Student: The target is the probable molybdenum cofactor guanylyltransferase from Candidatus Hakubella thermalkaliphila.

Target sequence: MAKSKRKHQVTGIILAGGSSTRIGKNKAFLQLGSRLVIEHTISRVVEVVDDLLLVANNVEEYRDLRVEPMKLVQDVIPYRGPLGGILSGLEISTTPINLIVACDMPFLNPLLLNFLLRQIHGYDAVIPMTEAGPEPLHAVYTKSCLPAIRESMSQDETRIISFFNQVKIRYVGQENLQIYDPENFSLFNINTLEDLERAREILGRIQEGIP

Starting minibinder sequence: MKTPQDYLDEARELFEAGGGNMTMERIFELADLANDAFAVTLDDGSYRESGERAIDEIDALIEEAAKIRKQ

Predicted complex (target, then binder):
Amino acid sequence: MAKSKRKHQVTGIILAGGSSTRIGKNKAFLQLGSRLVIEHTISRVVEVVDDLLLVANNVEEYRDLRVEPMKLVQDVIPYRGPLGGILSGLEISTTPINLIVACDMPFLNPLLLNFLLRQIHGYDAVIPMTEAGPEPLHAVYTKSCLPAIRESMSQDETRIISFFNQVKIRYVGQENLQIYDPENFSLFNINTLEDLERAREILGRIQEGIP
Amino acid sequence: MKTPQDYLDEARELFEAGGGNMTMERIFELADLANDAFAVTLDDGSYRESGERAIDEIDALIEEAAKIRKQ
Repeated sequence: MAKSKRKHQVTGIILAGGSSTRIGKNKAFLQLGSRLVIEHTISRVVEVVDDLLLVANNVEEYRDLRVEPMKLVQDVIPYRGPLGGILSGLEISTTPINLIVACDMPFLNPLLLNFLLRQIHGYDAVIPMTEAGPEPLHAVYTKSCLPAIRESMSQDETRIISFFNQVKIRYVGQENLQIYDPENFSLFNINTLEDLERAREILGRIQEGIP
Repeated sequence: MKTPQDYLDEARELFEAGGGNMTMERIFELADLANDAFAVTLDDGSYRESGERAIDEIDALIEEAAKIRKQ
């Protein structure tokens, strides 16, 4: 990876601590075309960040991924759900601005991600809001969220949204998401084998250059 | 070295020349360039505010262009 000449301002944080019980395997390692699902996700994130962290419950599972300069972060509070992973990543990150995504989002759209990153000034977080609700694992967070996250975890909260009323959030609605990502591929994630089949269809369209 | 304002000026010229028909790819690029310039050149508070406003204005031009293209 070529080093950026700008000051290190943005860390990508990929959360890999999810359950894979529905498929019986770690879905990050499912094959999608010539690469693994997580490799697609990583390749999209590195286009828009200066540093990269992967947060996992067991970092040994990921040791063979050959992505430099990605750092593996042990989730220090495993099994507390995604909020614990966000806390672990933000605490280790050395940059004020952090892009946080799930590891199973192989079609992250760099144009949309860059838009979300540009929206952060004056806010603690930038979070997409769709008809299905907020998308907190496709979002931008600053380290200023840490006190609120710690407070929520001290009260046994596990839901990511539990700290949202304590910080200044910019919500990005569907109309803006659609400008950058009209087919909504950026928010697509893989939970089932049916999703994997859909992902293969999407990959085929992208490789053929169909918008 | 260009500033966020320089990229806004270029975005305005592009928008005026093409109206809503300009290549969206180029104005997306100008927004990213403005944000990168902002990240490199943070030195005093008045400059910060003008840089933030320049980024916001480029993004507003993007929204306007997208509305025109939907028509």

Tutor: All structures and outcomes here are computed, and none is measured.

Student: Consider D59E+I62V. Binder D59 lies against target F115, forms a salt bridge with R118 and hydrogen-bonds to Q119, while binder I62 grazes target R118, I179 and Y180. Does this candidate raise, lower, or preserve binding?

Tutor: Lowers it sharply, by prediction. No reliable pose emerges. The longer glutamate may misplace a well-connected carboxylate, but either replacement could be responsible.

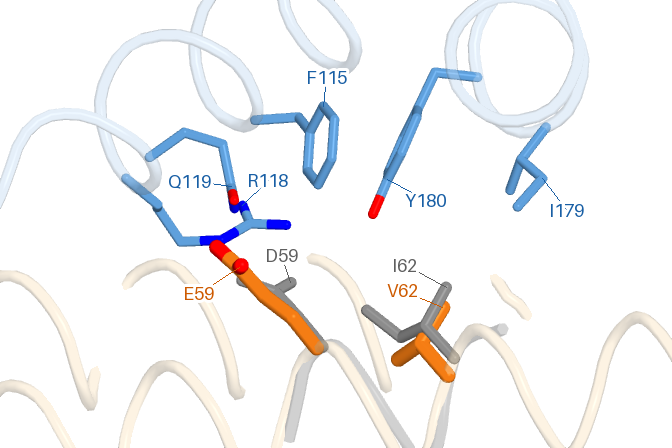
D59E+I62V is overlaid on the earlier pose, with old side chains gray, new ones orange, and target F115, R118, Q119, I179 and Y180 blue. Dashes in these pictures mark polar contacts in a single prediction; some don't hold up in repeat predictions, and the text doesn't count them.

Student: Binder A31 rests on target R118, and binder D32 pairs with that arginine and touches target N114. Is binding enhanced by A31Y+D32R?

Tutor: No, predicted binding is greatly diminished, and the binder cannot be placed with confidence. Tyrosine may crowd target R118, while the new arginine may repel it.

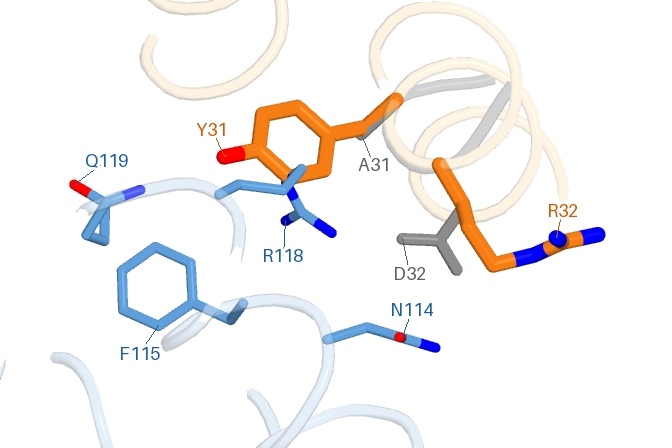
A31Y+D32R is overlaid on the earlier pose beside target N114, F115, R118 and Q119.

Student: Binder E52 touches target H121, and binder D56 hydrogen-bonds to it. Does binding get worse or better with E52W+D56N?

Tutor: Better, the predictions say, and this becomes the best design so far. W52 lies against target H121 and G122, while N56 only brushes target Q119 and R170. Target H121 also gains a hydrogen bond from binder N35 and packing from binder F38. The broad indole plausibly suits the histidine ring, though neither replacement is tested alone.

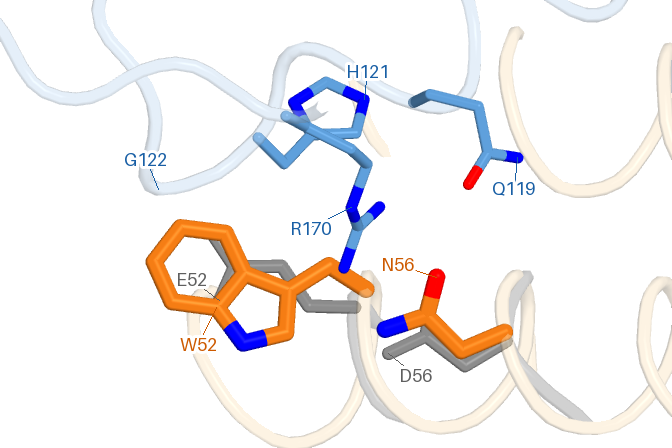
E52W+D56N is shown with target Q119, H121, G122 and R170.

Student: Besides that bond to target H121, binder N35 leans on target R118. If we make N35D, do we lose affinity?

Tutor: Yes, predicted affinity falls steeply, with no dependable pose. Aspartate keeps the size but adds a charge and cannot donate a hydrogen bond, which may suit this spot poorly.

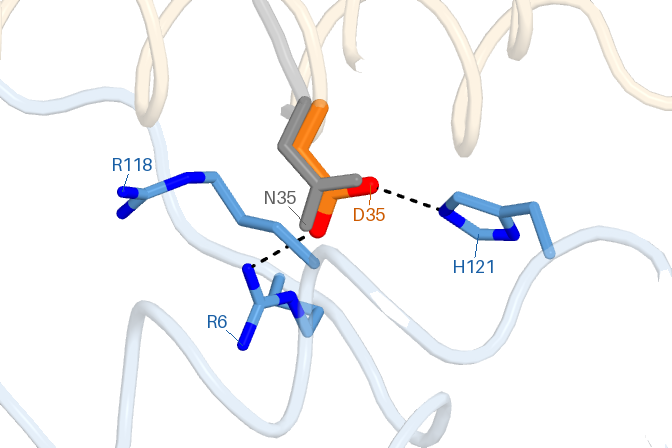
N35D is shown with target R6, R118 and H121.

Student: Binder F28 sits against target L111, I179 and Y180, and binder D59 still meets target F115, R118 and Q119. Does F28Y+D59E disrupt association?

Tutor: Yes, modelled association is severely disrupted, leaving no convincing pose. The added hydroxyl may be unwelcome on a hydrophobic patch. Both candidates containing D59E fare badly, which casts suspicion on it without isolating it.

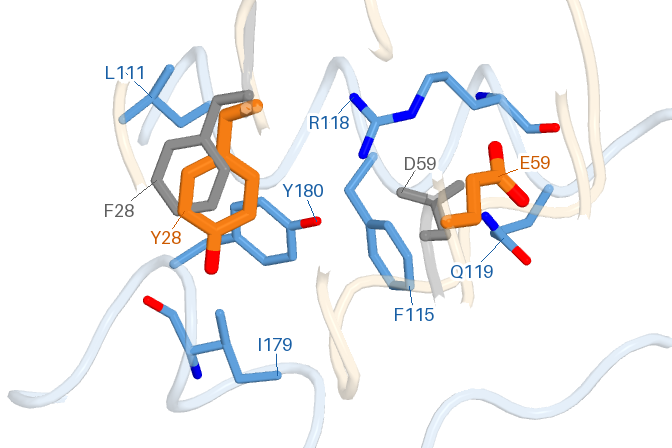
F28Y+D59E is overlaid on the earlier pose beside target L111, F115, R118, Q119, I179 and Y180.

Student: Can F28I, at that same hydrophobic patch, be regarded as beneficial for engaging the target?

Tutor: Yes, it is predicted to be beneficial, and it is carried forward. I28 touches only target Y180, and binder E63 now approaches the like-charged target E175. These contacts do not explain the gain, though a smaller hydrophobic side chain may fit more easily.

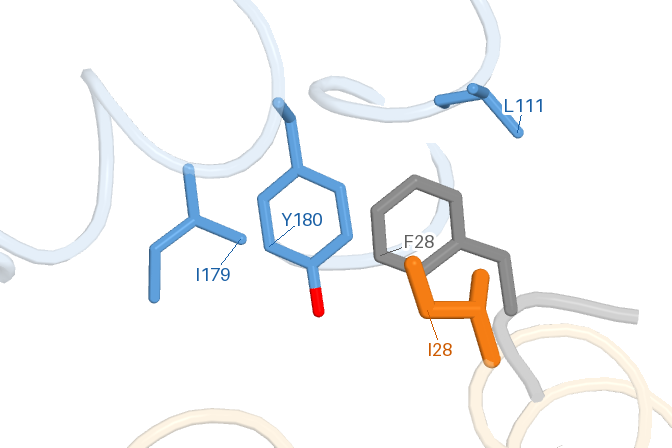
F28I is shown with target L111, I179 and Y180.

Student: Consider N35D on this new background, where binder N35 still contacts target R118 and H121. Does it raise, lower, or preserve binding?

Tutor: Lowers it, in the predictions. D35 keeps both contacts and adds a salt bridge to target R6, and binder E63 is no longer close to target E175. That all looks favorable, so the cost may lie in partly burying a charge.

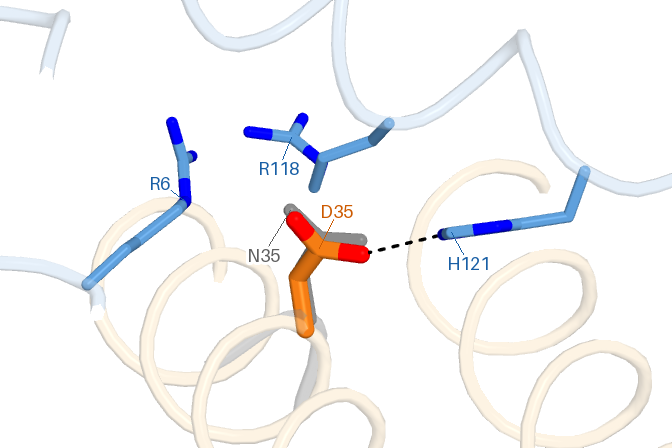
N35D appears beside target R6, R118 and H121.

Student: Binder I28 touches target Y180, and binder F38 touches target H121. Is binding enhanced by I28M+F38M?

Tutor: No, computed binding is much diminished. M28 still reaches target Y180, but M38 has no lasting contact and the binder shifts. Binder D36 loses its salt bridge to target R6, and binder W52 leaves target G122. Losing the ring at 38 may matter, though the two replacements cannot be separated.

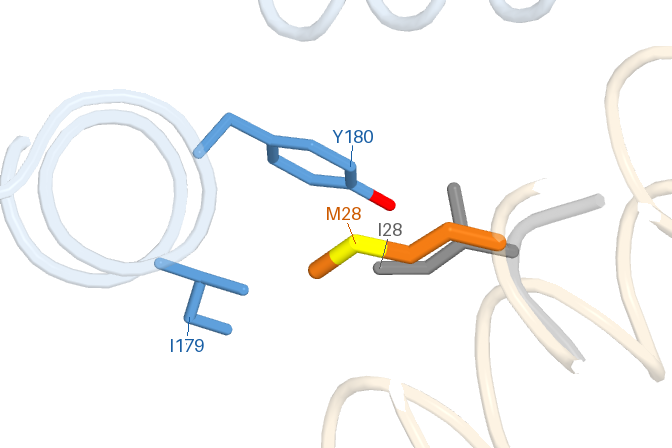
I28M is shown with target I179 and Y180.

Student: Binder Y7 makes no consistent target contact, while binder D43 forms a salt bridge with target K7. Does binding get worse or better with Y7F+D43N?

Tutor: Better, by prediction, so both join the best design so far. F7 stays off the interface. N43 hydrogen-bonds to target Q9 and to the backbone of target R6 and K7. An amide can both donate and accept hydrogen bonds, which may suit this loop, but F7 could contribute indirectly.

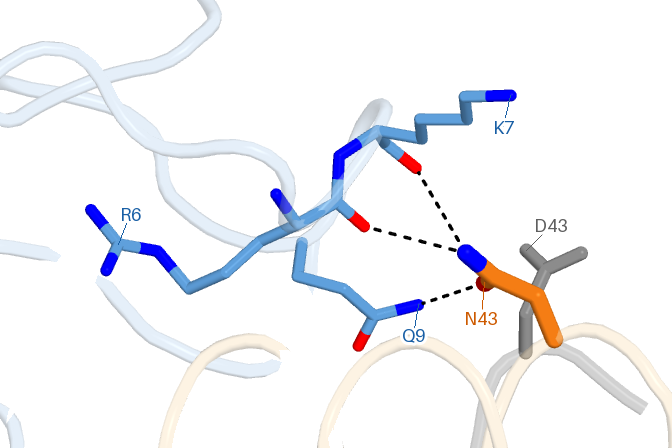
D43N is shown with target R6, K7 and Q9.

Student: Binder N35 still meets target R118 and H121. If we make N35D now, do we lose affinity?

Tutor: Yes, expected affinity falls. D35 holds both contacts, but binder N43 loses its bond to target Q9. Losses on three backgrounds suggest that this position prefers the neutral amide.

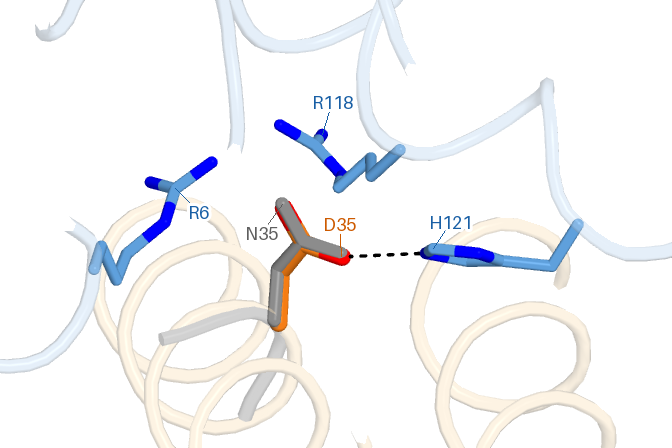
N35D is drawn with target R6, R118 and H121.

Student: With binder N35 on those same partners and binder I62 skimming target R118, I179 and Y180, does N35W+I62Y disrupt association?

Tutor: Yes, predicted association is badly disrupted, and no trustworthy pose remains. Two large rings may overfill the interface, though either could be the main problem.

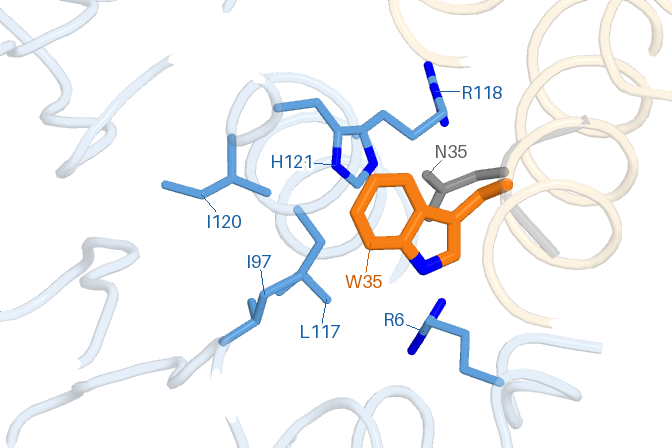
N35W is overlaid on the earlier pose beside target R6, I97, L117, R118, I120 and H121.

Student: Binder F38 rests against target H121. Can F38Y be regarded as beneficial?

Tutor: Yes, it is computed to be beneficial, and it is kept. The binder repositions, with Y38 against target L117 and R118. Binder A34 now meets target R118, while binder N35 hydrogen-bonds to that arginine and touches target N114. Binder I28, A31 and D32 lose their packing on target Y180, R118 and N114, respectively. The more polar ring seems to favor a different seating along the target helix, although no hydrogen bond from its hydroxyl is evident.

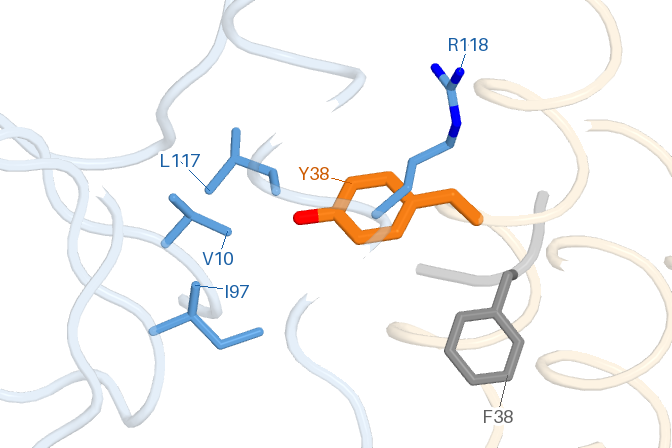
F38Y is shown with target V10, I97, L117 and R118, with the old binder overlaid on the new pose.

Student: Binder V40 has no stable target contact in this pose. Is binding enhanced by V40Q?

Tutor: No, predicted binding is diminished. Q40 finds no steady partner either, yet the binder slips back, regaining the earlier contacts of its I28, A31 and D32 and losing the new ones of its A34 and N35. The effect appears indirect.

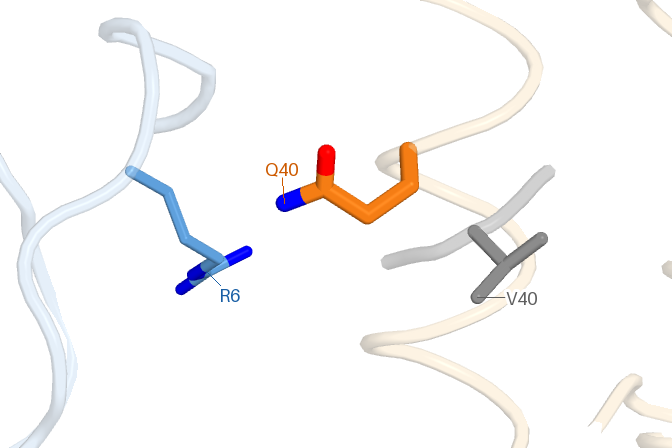
V40Q is shown with target R6, with the old binder overlaid on the new pose.

Student: Binder I28 now lies against target L111, and binder A34 against target R118. Does binding get worse or better with I28L+A34S?

Tutor: Worse, the predictions suggest. L28 scarcely reaches target L111, while S34 stays against target R118 and adds a hydrogen bond to it. Looser packing or serine's lower helix preference could outweigh that bond.

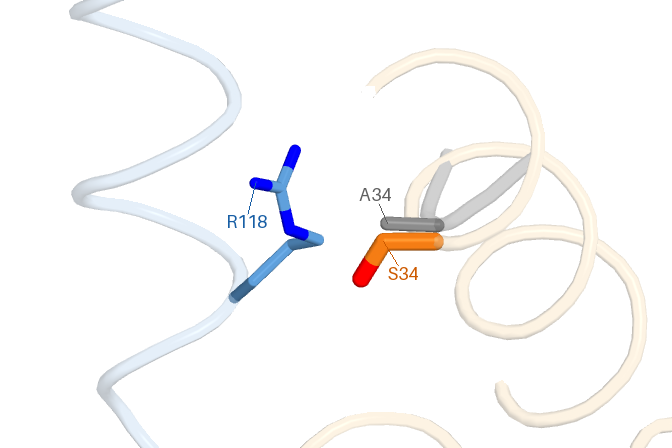
A34S is shown with target R118.

Student: Binder K2 sits in a loop with no persistent target contact. If we make K2Y, do we lose affinity?

Tutor: Yes, modelled affinity falls. Y2 makes no steady contact either, but the binder moves toward its older seating, and its A34 and N35 lose their newer contacts. Nothing at position 2 itself explains why.

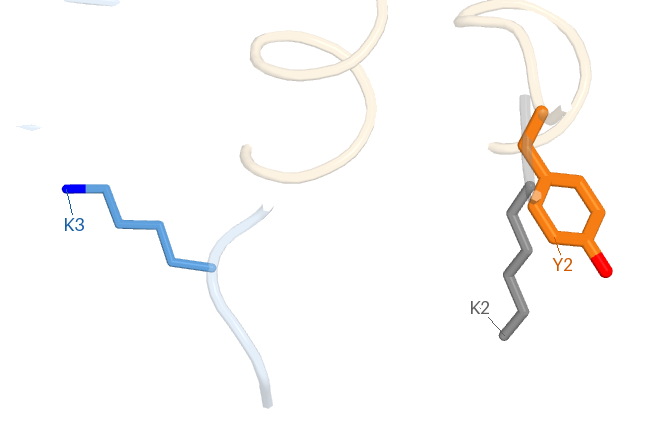
K2Y is shown with target K3.

Student: Binder N35 now touches target N114 and hydrogen-bonds to target R118. Does N35H disrupt association?

Tutor: Yes, association is strongly disrupted in the prediction. H35 presses against target L117, R118 and H121, and hydrogen-bonds to H121. The pose changes and some older contacts return, but binder Y38 loses target L117 and R118, and binder A34 loses that arginine too. The imidazole may be competing for the surface that Y38 uses.

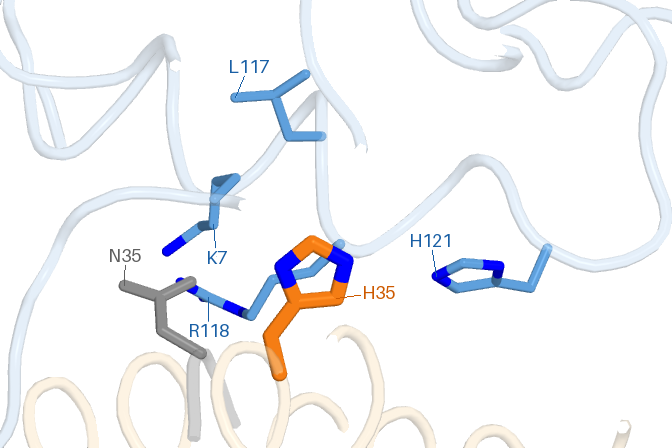
N35H is shown with target K7, L117, R118 and H121, with the old binder overlaid on the new pose.

Student: Binder F7, in the first helix, has no regular contact with the target. Can F7V be regarded as beneficial?

Tutor: No, it is predicted to make little difference, so F7 stays. V7 is also off the interface, and binder L42 picks up a contact with target I97. A ring seems unnecessary at position 7.

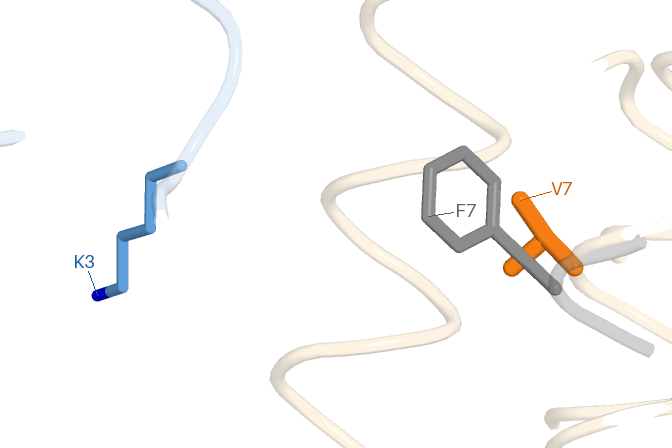
F7V is shown with target K3.

Student: Which design is best overall?

Tutor: The one carrying Y7F+F28I+F38Y+D43N+E52W+D56N. It is predicted to be far better than the start, with a confidently modelled interface.

Final sequence: MKTPQDFLDEARELFEAGGGNMTMERIIELADLANDAYAVTLNDGSYRESGWRAINEIDALIEEAAKIRKQ

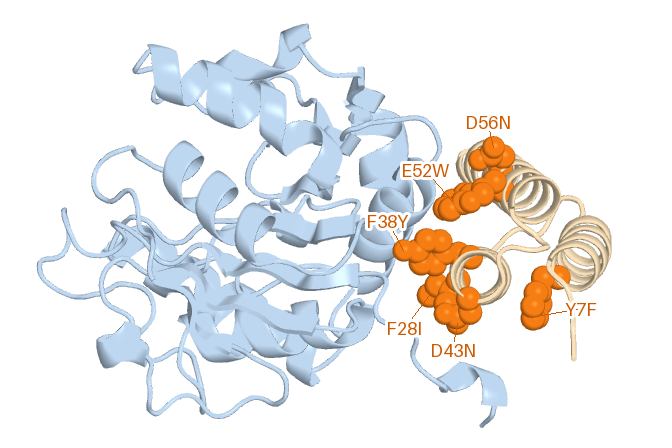
The whole final complex has the target in pale blue and the binder in pale orange, with side chains that differ from the start as orange spheres.

Student: What does this target want from a binder?

Tutor: The predictions favor surrounding target R118 with the binder's second and third helices, through A34, N35, Y38, W52, I55 and D59. The clearest preferences are asparagine at 35 and tyrosine at 38. They also support a short acid at 59 for the salt bridge, a small alanine at 34, tryptophan at 52 against target H121, and an amide at 43 beside target K7, though that evidence comes from paired replacements. At the hydrophobic edge, isoleucine does better than phenylalanine at binder position 28 and ends up against target L111, while binder A66 meets target I179.

The predictions disfavor aspartate or histidine at binder position 35, and the pairs that lengthen D59, remove the ring at 38, enlarge 35 and 62, or bring bulk and positive charge to 31 and 32. They also argue for caution at binder positions 2 and 40, where a replacement can unsettle the pose without any steady contact of its own.